The starting design was a 125-residue nanobody set against a universal stress protein from Halobacteria.

Target sequence: MYDTILIPTDGSDAANAAAKHAIAIAIRFDATLHVLSVIDTRSVGITTPTELDVEQLRAAYRTENEAAIEKVVEKATNANQPTTTVIQLGVPDRTITDYVTEHDIDLVVMGTHGRTGVTRALLGSVAEQVLRTSSAPVLTVHSDQDLPDDR

Starting nanobody: DVQLVESGGGLVQPGGSLRLSCAASGRTVSEYVMGWFRQAPGKAREFVVAIDGDGKTHDAVSLEGRFTISRDNAKNTVYLQINSLRPEDTAVYYCASSDAIIITDIGSEKFYNYWGQGTLVTVSS

The two are predicted to dock like this:
Amino acid sequence: MYDTILIPTDGSDAANAAAKHAIAIAIRFDATLHVLSVIDTRSVGITTPTELDVEQLRAAYRTENEAAIEKVVEKATNANQPTTTVIQLGVPDRTITDYVTEHDIDLVVMGTHGRTGVTRALLGSVAEQVLRTSSAPVLTVHSDQDLPDDR
Amino acid sequence: DVQLVESGGGLVQPGGSLRLSCAASGRTVSEYVMGWFRQAPGKAREFVVAIDGDGKTHDAVSLEGRFTISRDNAKNTVYLQINSLRPEDTAVYYCASSDAIIITDIGSEKFYNYWGQGTLVTVSS
Repeated sequence: MYDTILIPTDGSDAANAAAKHAIAIAIRFDATLHVLSVIDTRSVGITTPTELDVEQLRAAYRTENEAAIEKVVEKATNANQPTTTVIQLGVPDRTITDYVTEHDIDLVVMGTHGRTGVTRALLGSVAEQVLRTSSAPVLTVHSDQDLPDDR
Repeated sequence: DVQLVESGGGLVQPGGSLRLSCAASGRTVSEYVMGWFRQAPGKAREFVVAIDGDGKTHDAVSLEGRFTISRDNAKNTVYLQINSLRPEDTAVYYCASSDAIIITDIGSEKFYNYWGQGTLVTVSS
């Protein structure tokens, strides 16, 4: 039984495709939706954030994370599914798996790749780690747009 | 380690005002969601007010705006200003912090990872 479903999102096409599946499942099971966006602290080298470091990091990434959340919330709103949205600082795979445990998430629905998922690998590094370490079932969603053109 | 230490509780008269403090260590109060909850004797803990990483404040509608959250970033401290105190405001007041910087369901205590020990406010008649 799925009562609480997590949709990690970075605004990628795979994440948005995953959100469609999560919303359809939530309707069928009358489940709650959580939409989580993670600001990746590894990409800026912050290990012990100061107030100034955190403000600069938030300013640099806020537009992207808010836009990612908005894409999913718009889909959920169009389907009359309320959402809880959360933005956290952290390491994405670890933040996701900790969230699952802390909030009793029953199902994670996520894309196979993120925004930089232009690789020949079957799964991006975040999805691979979440699949390996999550305490809840993980549904991964592939999008044709995950596969790169010849770029 | 995140630690939150509340202070400023005490005995007050009805209609009075009180300011509670929450000194934080191990975390910068200006970025993370910070909140105040309270628990009256024999009752469930309930949401009072919170401030998110963008500085937006959210309060419990039932409290009619008598509770105001603020913060002093230089002291890494969050405050709860309580005005027009009533006997039903008698409770232990808890400071809490979330790992999140923004939460739409900010009044749900399950999103708060760190809690202080609480400070007692008693409103006498």

All structures and effects on binding were computed, and none was tested experimentally. Residues are numbered sequentially along each chain, not by an antibody scheme.

The binder's CDR3 lay along a target strand, pairing backbone to backbone through I101 and I102 with target I87, and through T104 with target T85. Binder F111 rested where the target's strands met a helix. In CDR1 and CDR2, E31 and D54 formed salt bridges with target R58 and R62, respectively. Each swap was made on the reference, the best design up to that point.

## Trial 1: D54

The first swap was D to L at position 54, where the aspartate paired with target R62 but also sat near the like charge of E66. Binding was estimated to be essentially unchanged.

The leucine lay against target R58 and Y61. Binder I101 and I102 gained contact with target L57 and Y61, respectively, while binder E31 lost its salt bridge. Added packing seemed to offset lost charge pairing, and the swap was not kept.

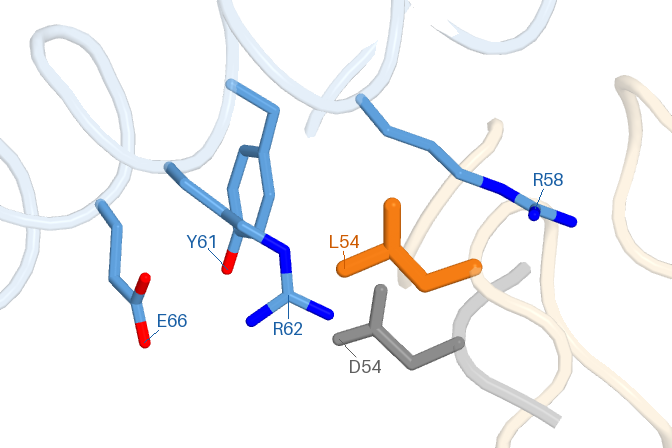
D to L at position 54 with target R58, Y61, R62 and E66, showing the old side chain in gray, the new in orange and the target's residues in blue. In every panel, a dashed line is a polar contact in that particular model; the text counts only contacts that most of the models share.

## Trial 2: F111

In CDR3, F to V at position 111 replaced a ring that touched target H34, T84, V86, Y99 and H103. The variant was predicted to lower affinity.

Valine only grazed H103. Binder I103 picked up contacts with target T84 and V86, but apparently could not make up for the ring's broad surface. The phenylalanine stayed.

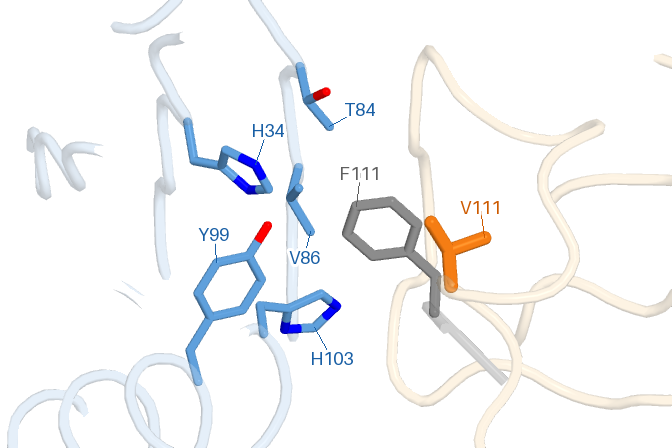
F to V at position 111, with target H34, T84, V86, Y99 and H103.

## Trial 3: F111

F to R at position 111 put a long, charged side chain where the ring had spanned strands and helix. This variant was expected to bind far less tightly than the reference.

Arginine hydrogen-bonded to target Y99 and H103 and leaned on the latter, while binder I103 met target V86. The polar bonds were probably poor compensation for losing the ring's packing and bringing a charge to a partly nonpolar patch. The swap was dropped.

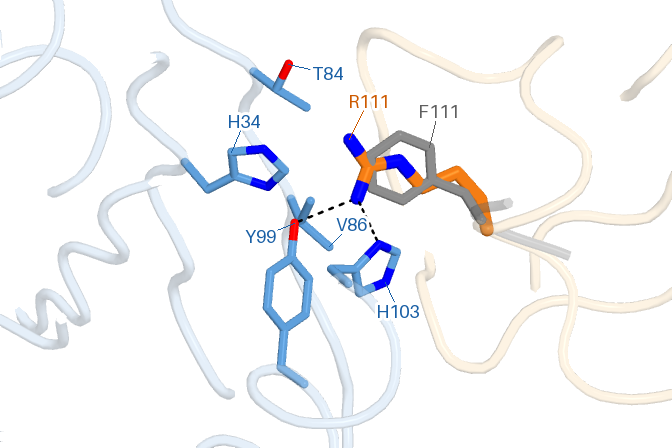
R in place of F at position 111, beside target H34, T84, V86, Y99 and H103.

## Trial 4: F111

F to I at position 111 offered the same patch, around target V86 and Y99, a branched aliphatic group. With this swap in place, the nanobody was predicted to bind more loosely.

Like valine, isoleucine scarcely reached target H103, leaving T84 and V86 to binder I103. Hydrophobicity alone seemed insufficient without the ring's reach and flat face, and the reference stood.

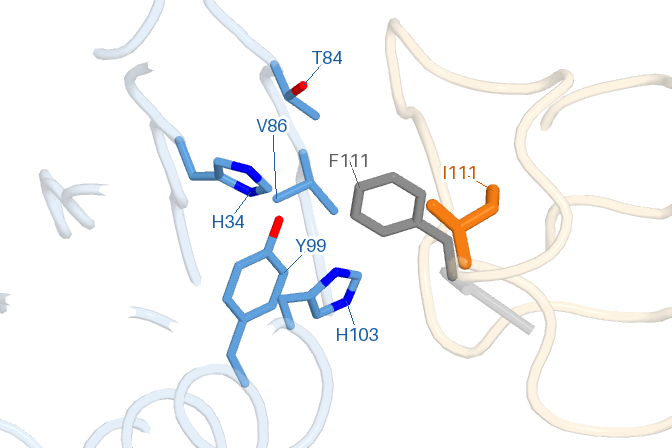
F to I at position 111, among target H34, T84, V86, Y99 and H103.

## Trial 5: T104

T to I at position 104 altered a CDR3 residue that paired backbones with target T85, rested against it, and hydrogen-bonded to its backbone through the side chain. The variant was judged likely to bind far less avidly than the reference.

The nanobody could no longer be placed reliably on the target. Loss of the hydroxyl, added bulk or both may have upset the strand pairing. The swap was discarded.

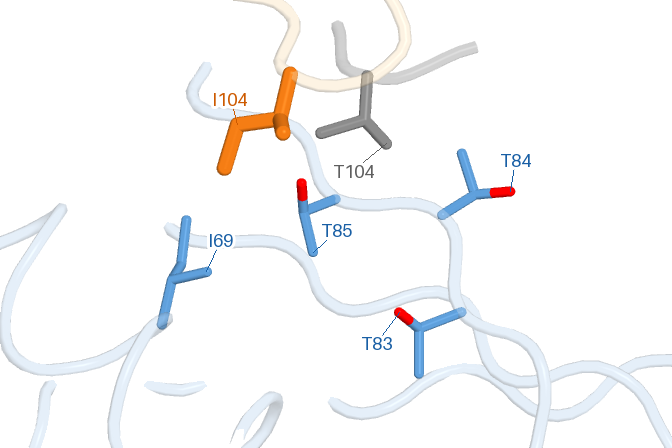
T to I at position 104, with target I69, T83, T84 and T85.

## Trial 6: S30

S to Y at position 30 enlarged a CDR1 residue that had no consistent contact with the target. By the computed estimate, binding hardly changed.

The tyrosine reached target E51, but a ring laid against a charged, flexible side chain presumably added little. Serine was retained.

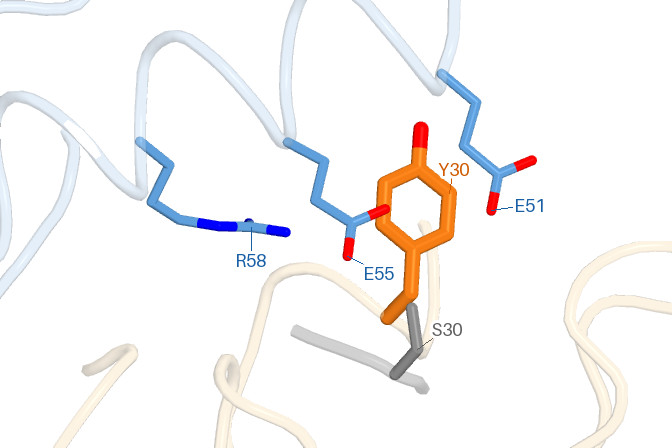
S to Y at position 30, with target E51, E55 and R58.

## Trial 7: I101

I to R at position 101 changed a CDR3 residue whose backbone bonded to target I87 and whose side chain nestled against I87 and L89. The swap was predicted to lower affinity sharply.

No dependable binding arrangement emerged, so new contacts could not be assigned. A charge at this hydrophobic stretch of strand would plausibly be costly to strip of water. Isoleucine remained.

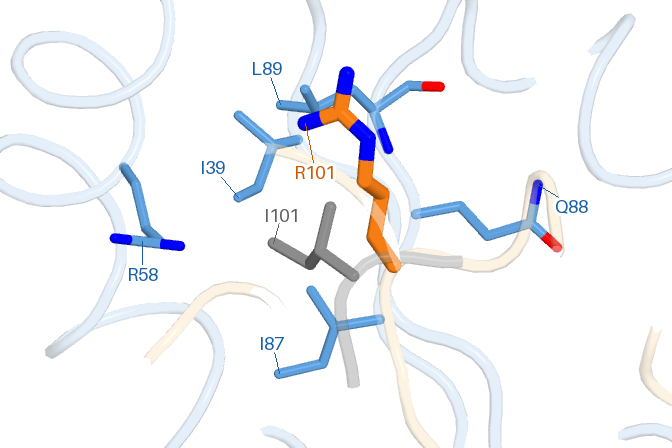
I to R at position 101, overlaid on the reference's pose, with target I39, R58, I87, Q88 and L89.

## Trial 8: N113

N to D at position 113 gave a negative charge to a CDR3 residue that only brushed target E102. The variant was computed to bind less tightly than the reference.

The aspartate sat close to that glutamate. Since the side chain's shape had barely changed, repulsion was the likely cause, and the swap was set aside.

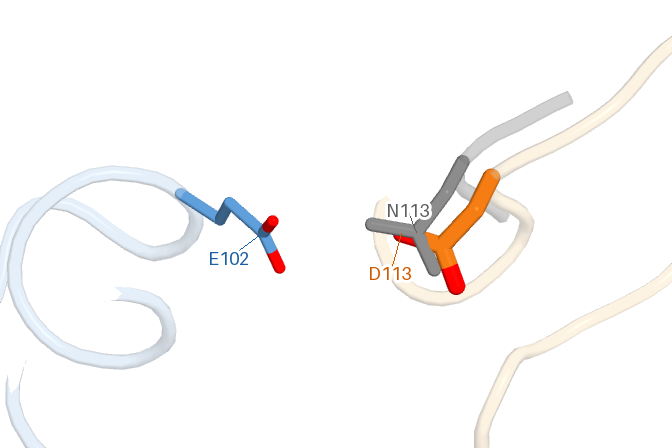
N to D at position 113, beside target E102.

## Trial 9: F111

F to N at position 111 substituted a small amide for the ring lying against target H34, T84, V86, Y99 and H103. Once it carried this swap, the nanobody was expected to hold the target more loosely.

Asparagine hydrogen-bonded to H103, and binder I103 again settled against target T84 and V86. As with the earlier replacements, lost ring packing offered the simplest explanation. The reference was unchanged.

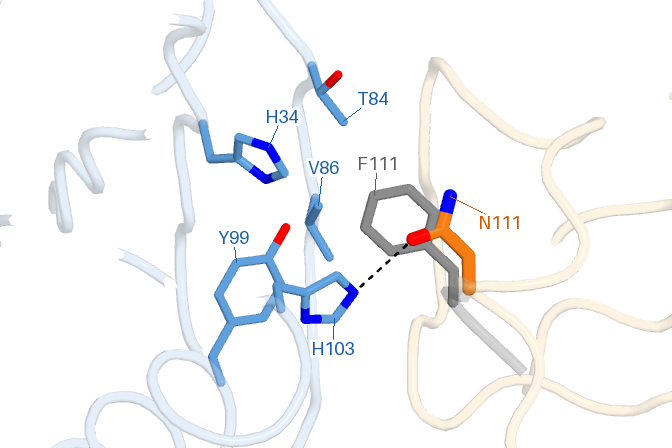
F to N at position 111, with target H34, T84, V86, Y99 and H103.

## Trial 10: T104

T to V at position 104 replaced the hydroxyl bonded to the backbone of target T85 with a methyl group. The variant was predicted to bind much less avidly than the reference.

Its placement on the target was uncertain, and it was not kept. Because valine nearly matches threonine in size, the result pointed to the missing hydroxyl, more than bulk, as the fault it shared with isoleucine.

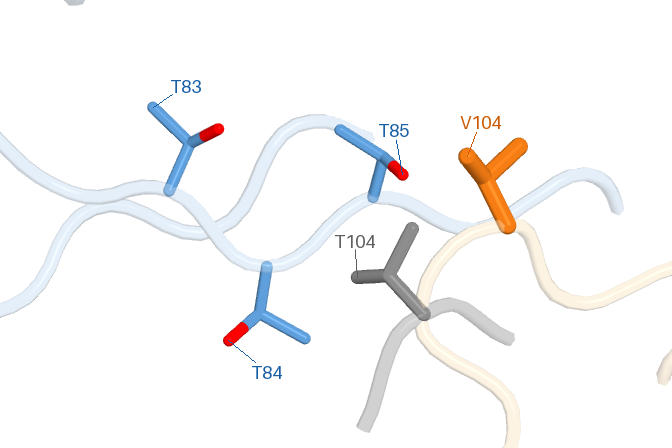
T to V at position 104, with target T83, T84 and T85.

## Trial 11: I103

I to Q at position 103 changed a CDR3 residue in light contact with target T85 and V86. The swap was estimated to diminish binding.

Glutamine packed against V86, so the contacts alone did not explain the loss. The β-branched isoleucine, which stayed, may have helped hold this segment extended.

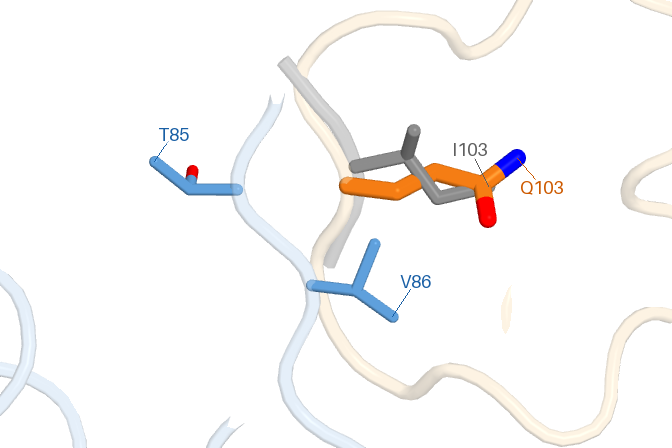
I to Q at position 103, with target T85 and V86.

## Trial 12: T104

T to S at position 104 removed a methyl group from the residue that bonded to and rested on target T85. The variant was predicted to enhance affinity.

Serine preserved those contacts and added a hydrogen bond to the side chain of T85. Without the methyl, the hydroxyl was perhaps freer to orient toward its partners. This design became the reference.

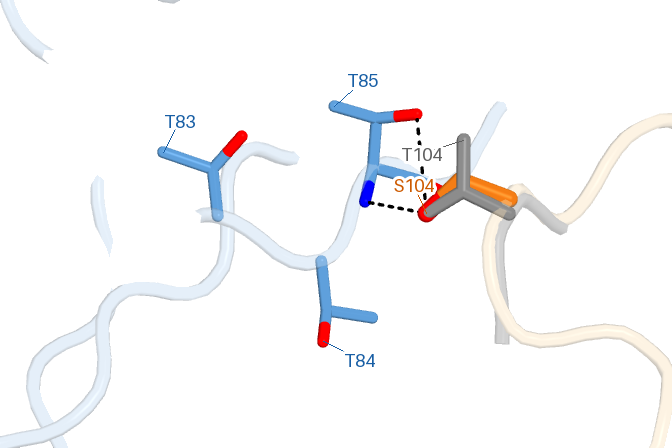
T to S at position 104, with target T83, T84 and T85.

## Trial 13: F111

F to R at position 111 was repeated with S104 present, the ring still contacting target H34, T84, V86, Y99 and H103. The variant was computed to bind far less tightly than the new reference.

Arginine engaged only H103, through packing and a hydrogen bond. The serine had apparently not made the ring dispensable, and F111 was kept.

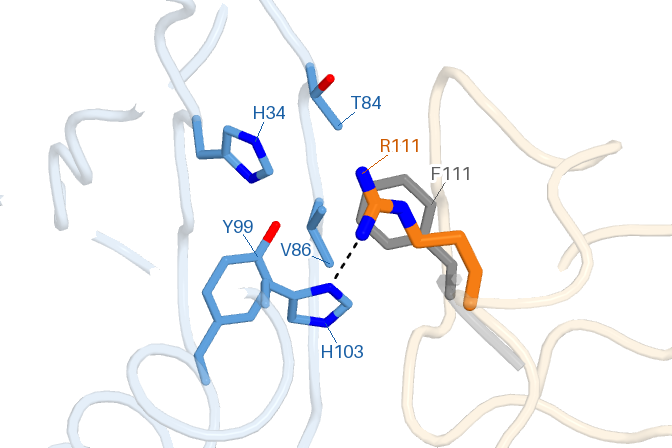
F to R at position 111, shown with target H34, T84, V86, Y99 and H103.

## Trial 14: E31

E to I at position 31 removed a CDR1 carboxylate that bridged to target R58 but lay near target E55. With isoleucine there, the nanobody was predicted to bind more tightly.

The new side chain settled against target P49, T50, V54 and L57, where a loop met a helix. Binder T28 now touched T50 and hydrogen-bonded to the backbone of P49, and binder S30 bonded to target E51. Packing was lost between binder I101 and target I87, and between binder F111 and target V86. The nonpolar fit and closer engagement of CDR1 probably outweighed these losses and that of the salt bridge. The swap joined S104 in the reference.

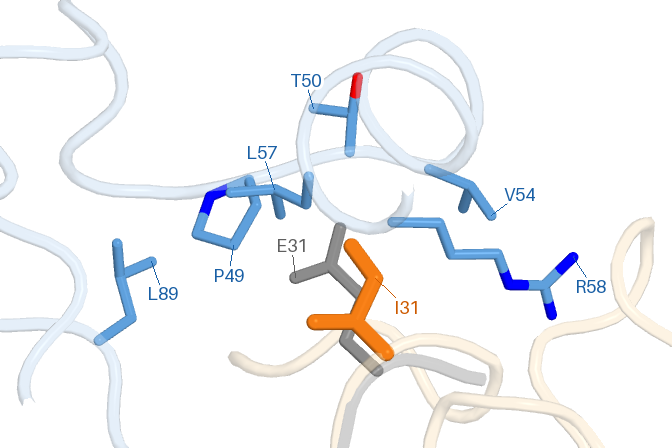
E to I at position 31, with target P49, T50, V54, L57, R58 and L89.

## Trial 15: D54

D to N at position 54 neutralized an aspartate that by now packed and hydrogen-bonded with target Y61, while still bridging to R62 near E66. The variant was expected to bind about as well as the reference.

Asparagine stayed against Y61 and hydrogen-bonded to Y61, R62 and E66. Relief from repulsion may have balanced the lost salt bridge. The aspartate was retained.

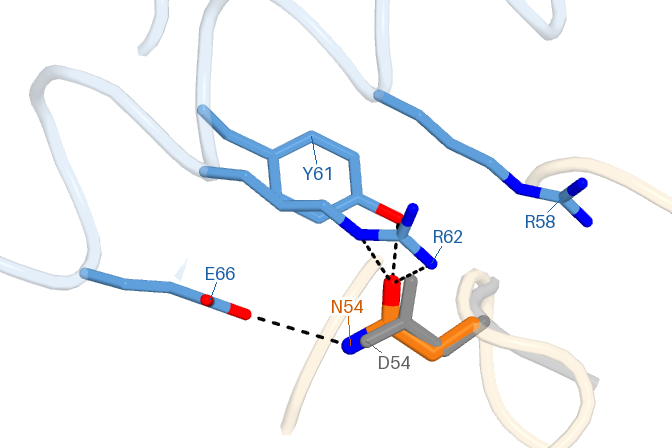
D to N at position 54, with target R58, Y61, R62 and E66.

## Trial 16: D99

D to S at position 99 removed a CDR3 charge lying near target E102. Estimated binding remained about the same.

Serine made glancing contact with target Q88, and binder D54 lost its backbone hydrogen bond to target Y61. The repulsion was perhaps weak, or its removal was offset by that loss. The swap was not carried forward.

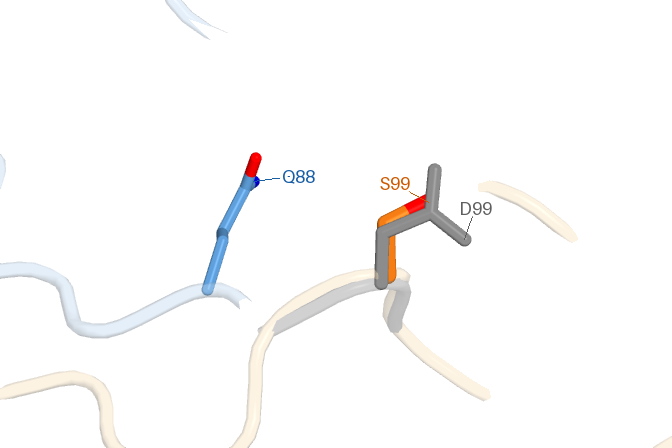
D to S at position 99, beside target Q88.

## The resulting design

The best design combined T to S at position 104 with E to I at position 31. It was predicted to bind far better than the starting nanobody, with a confidently modeled interface.

Final nanobody: DVQLVESGGGLVQPGGSLRLSCAASGRTVSIYVMGWFRQAPGKAREFVVAIDGDGKTHDAVSLEGRFTISRDNAKNTVYLQINSLRPEDTAVYYCASSDAIIISDIGSEKFYNYWGQGTLVTVSS

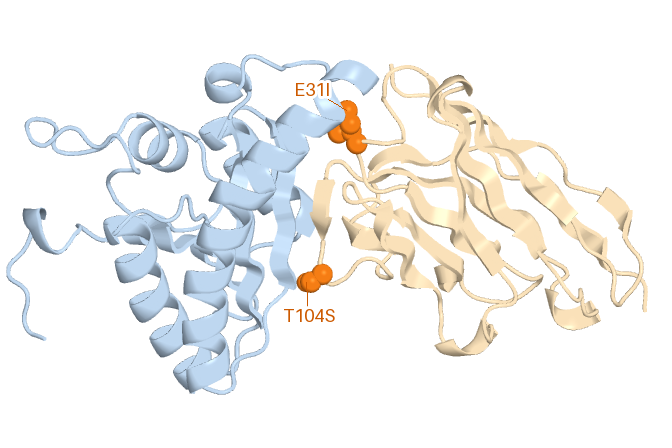
The whole final complex, with the target in pale blue, the binder in pale orange and the side chains that differ from the start as orange spheres.

The predictions favored a binder whose CDR3 paired with the target strand from T85 to I87, with isoleucines at 101 and 103 and a small hydroxyl-bearing residue at 104, serine ahead of threonine. They also favored phenylalanine at 111, reaching target H34, T84 and H103, and a nonpolar side chain at 31 for the patch around target P49 and V54. Binder positions 30, 54 and 99 tolerated the swaps tried without clear gain. The changes to avoid were chiefly loss of the hydroxyl at 104 and arginine at 101 or 111, followed by smaller side chains at 111, glutamine at 103, and a negative charge at 113 beside target E102.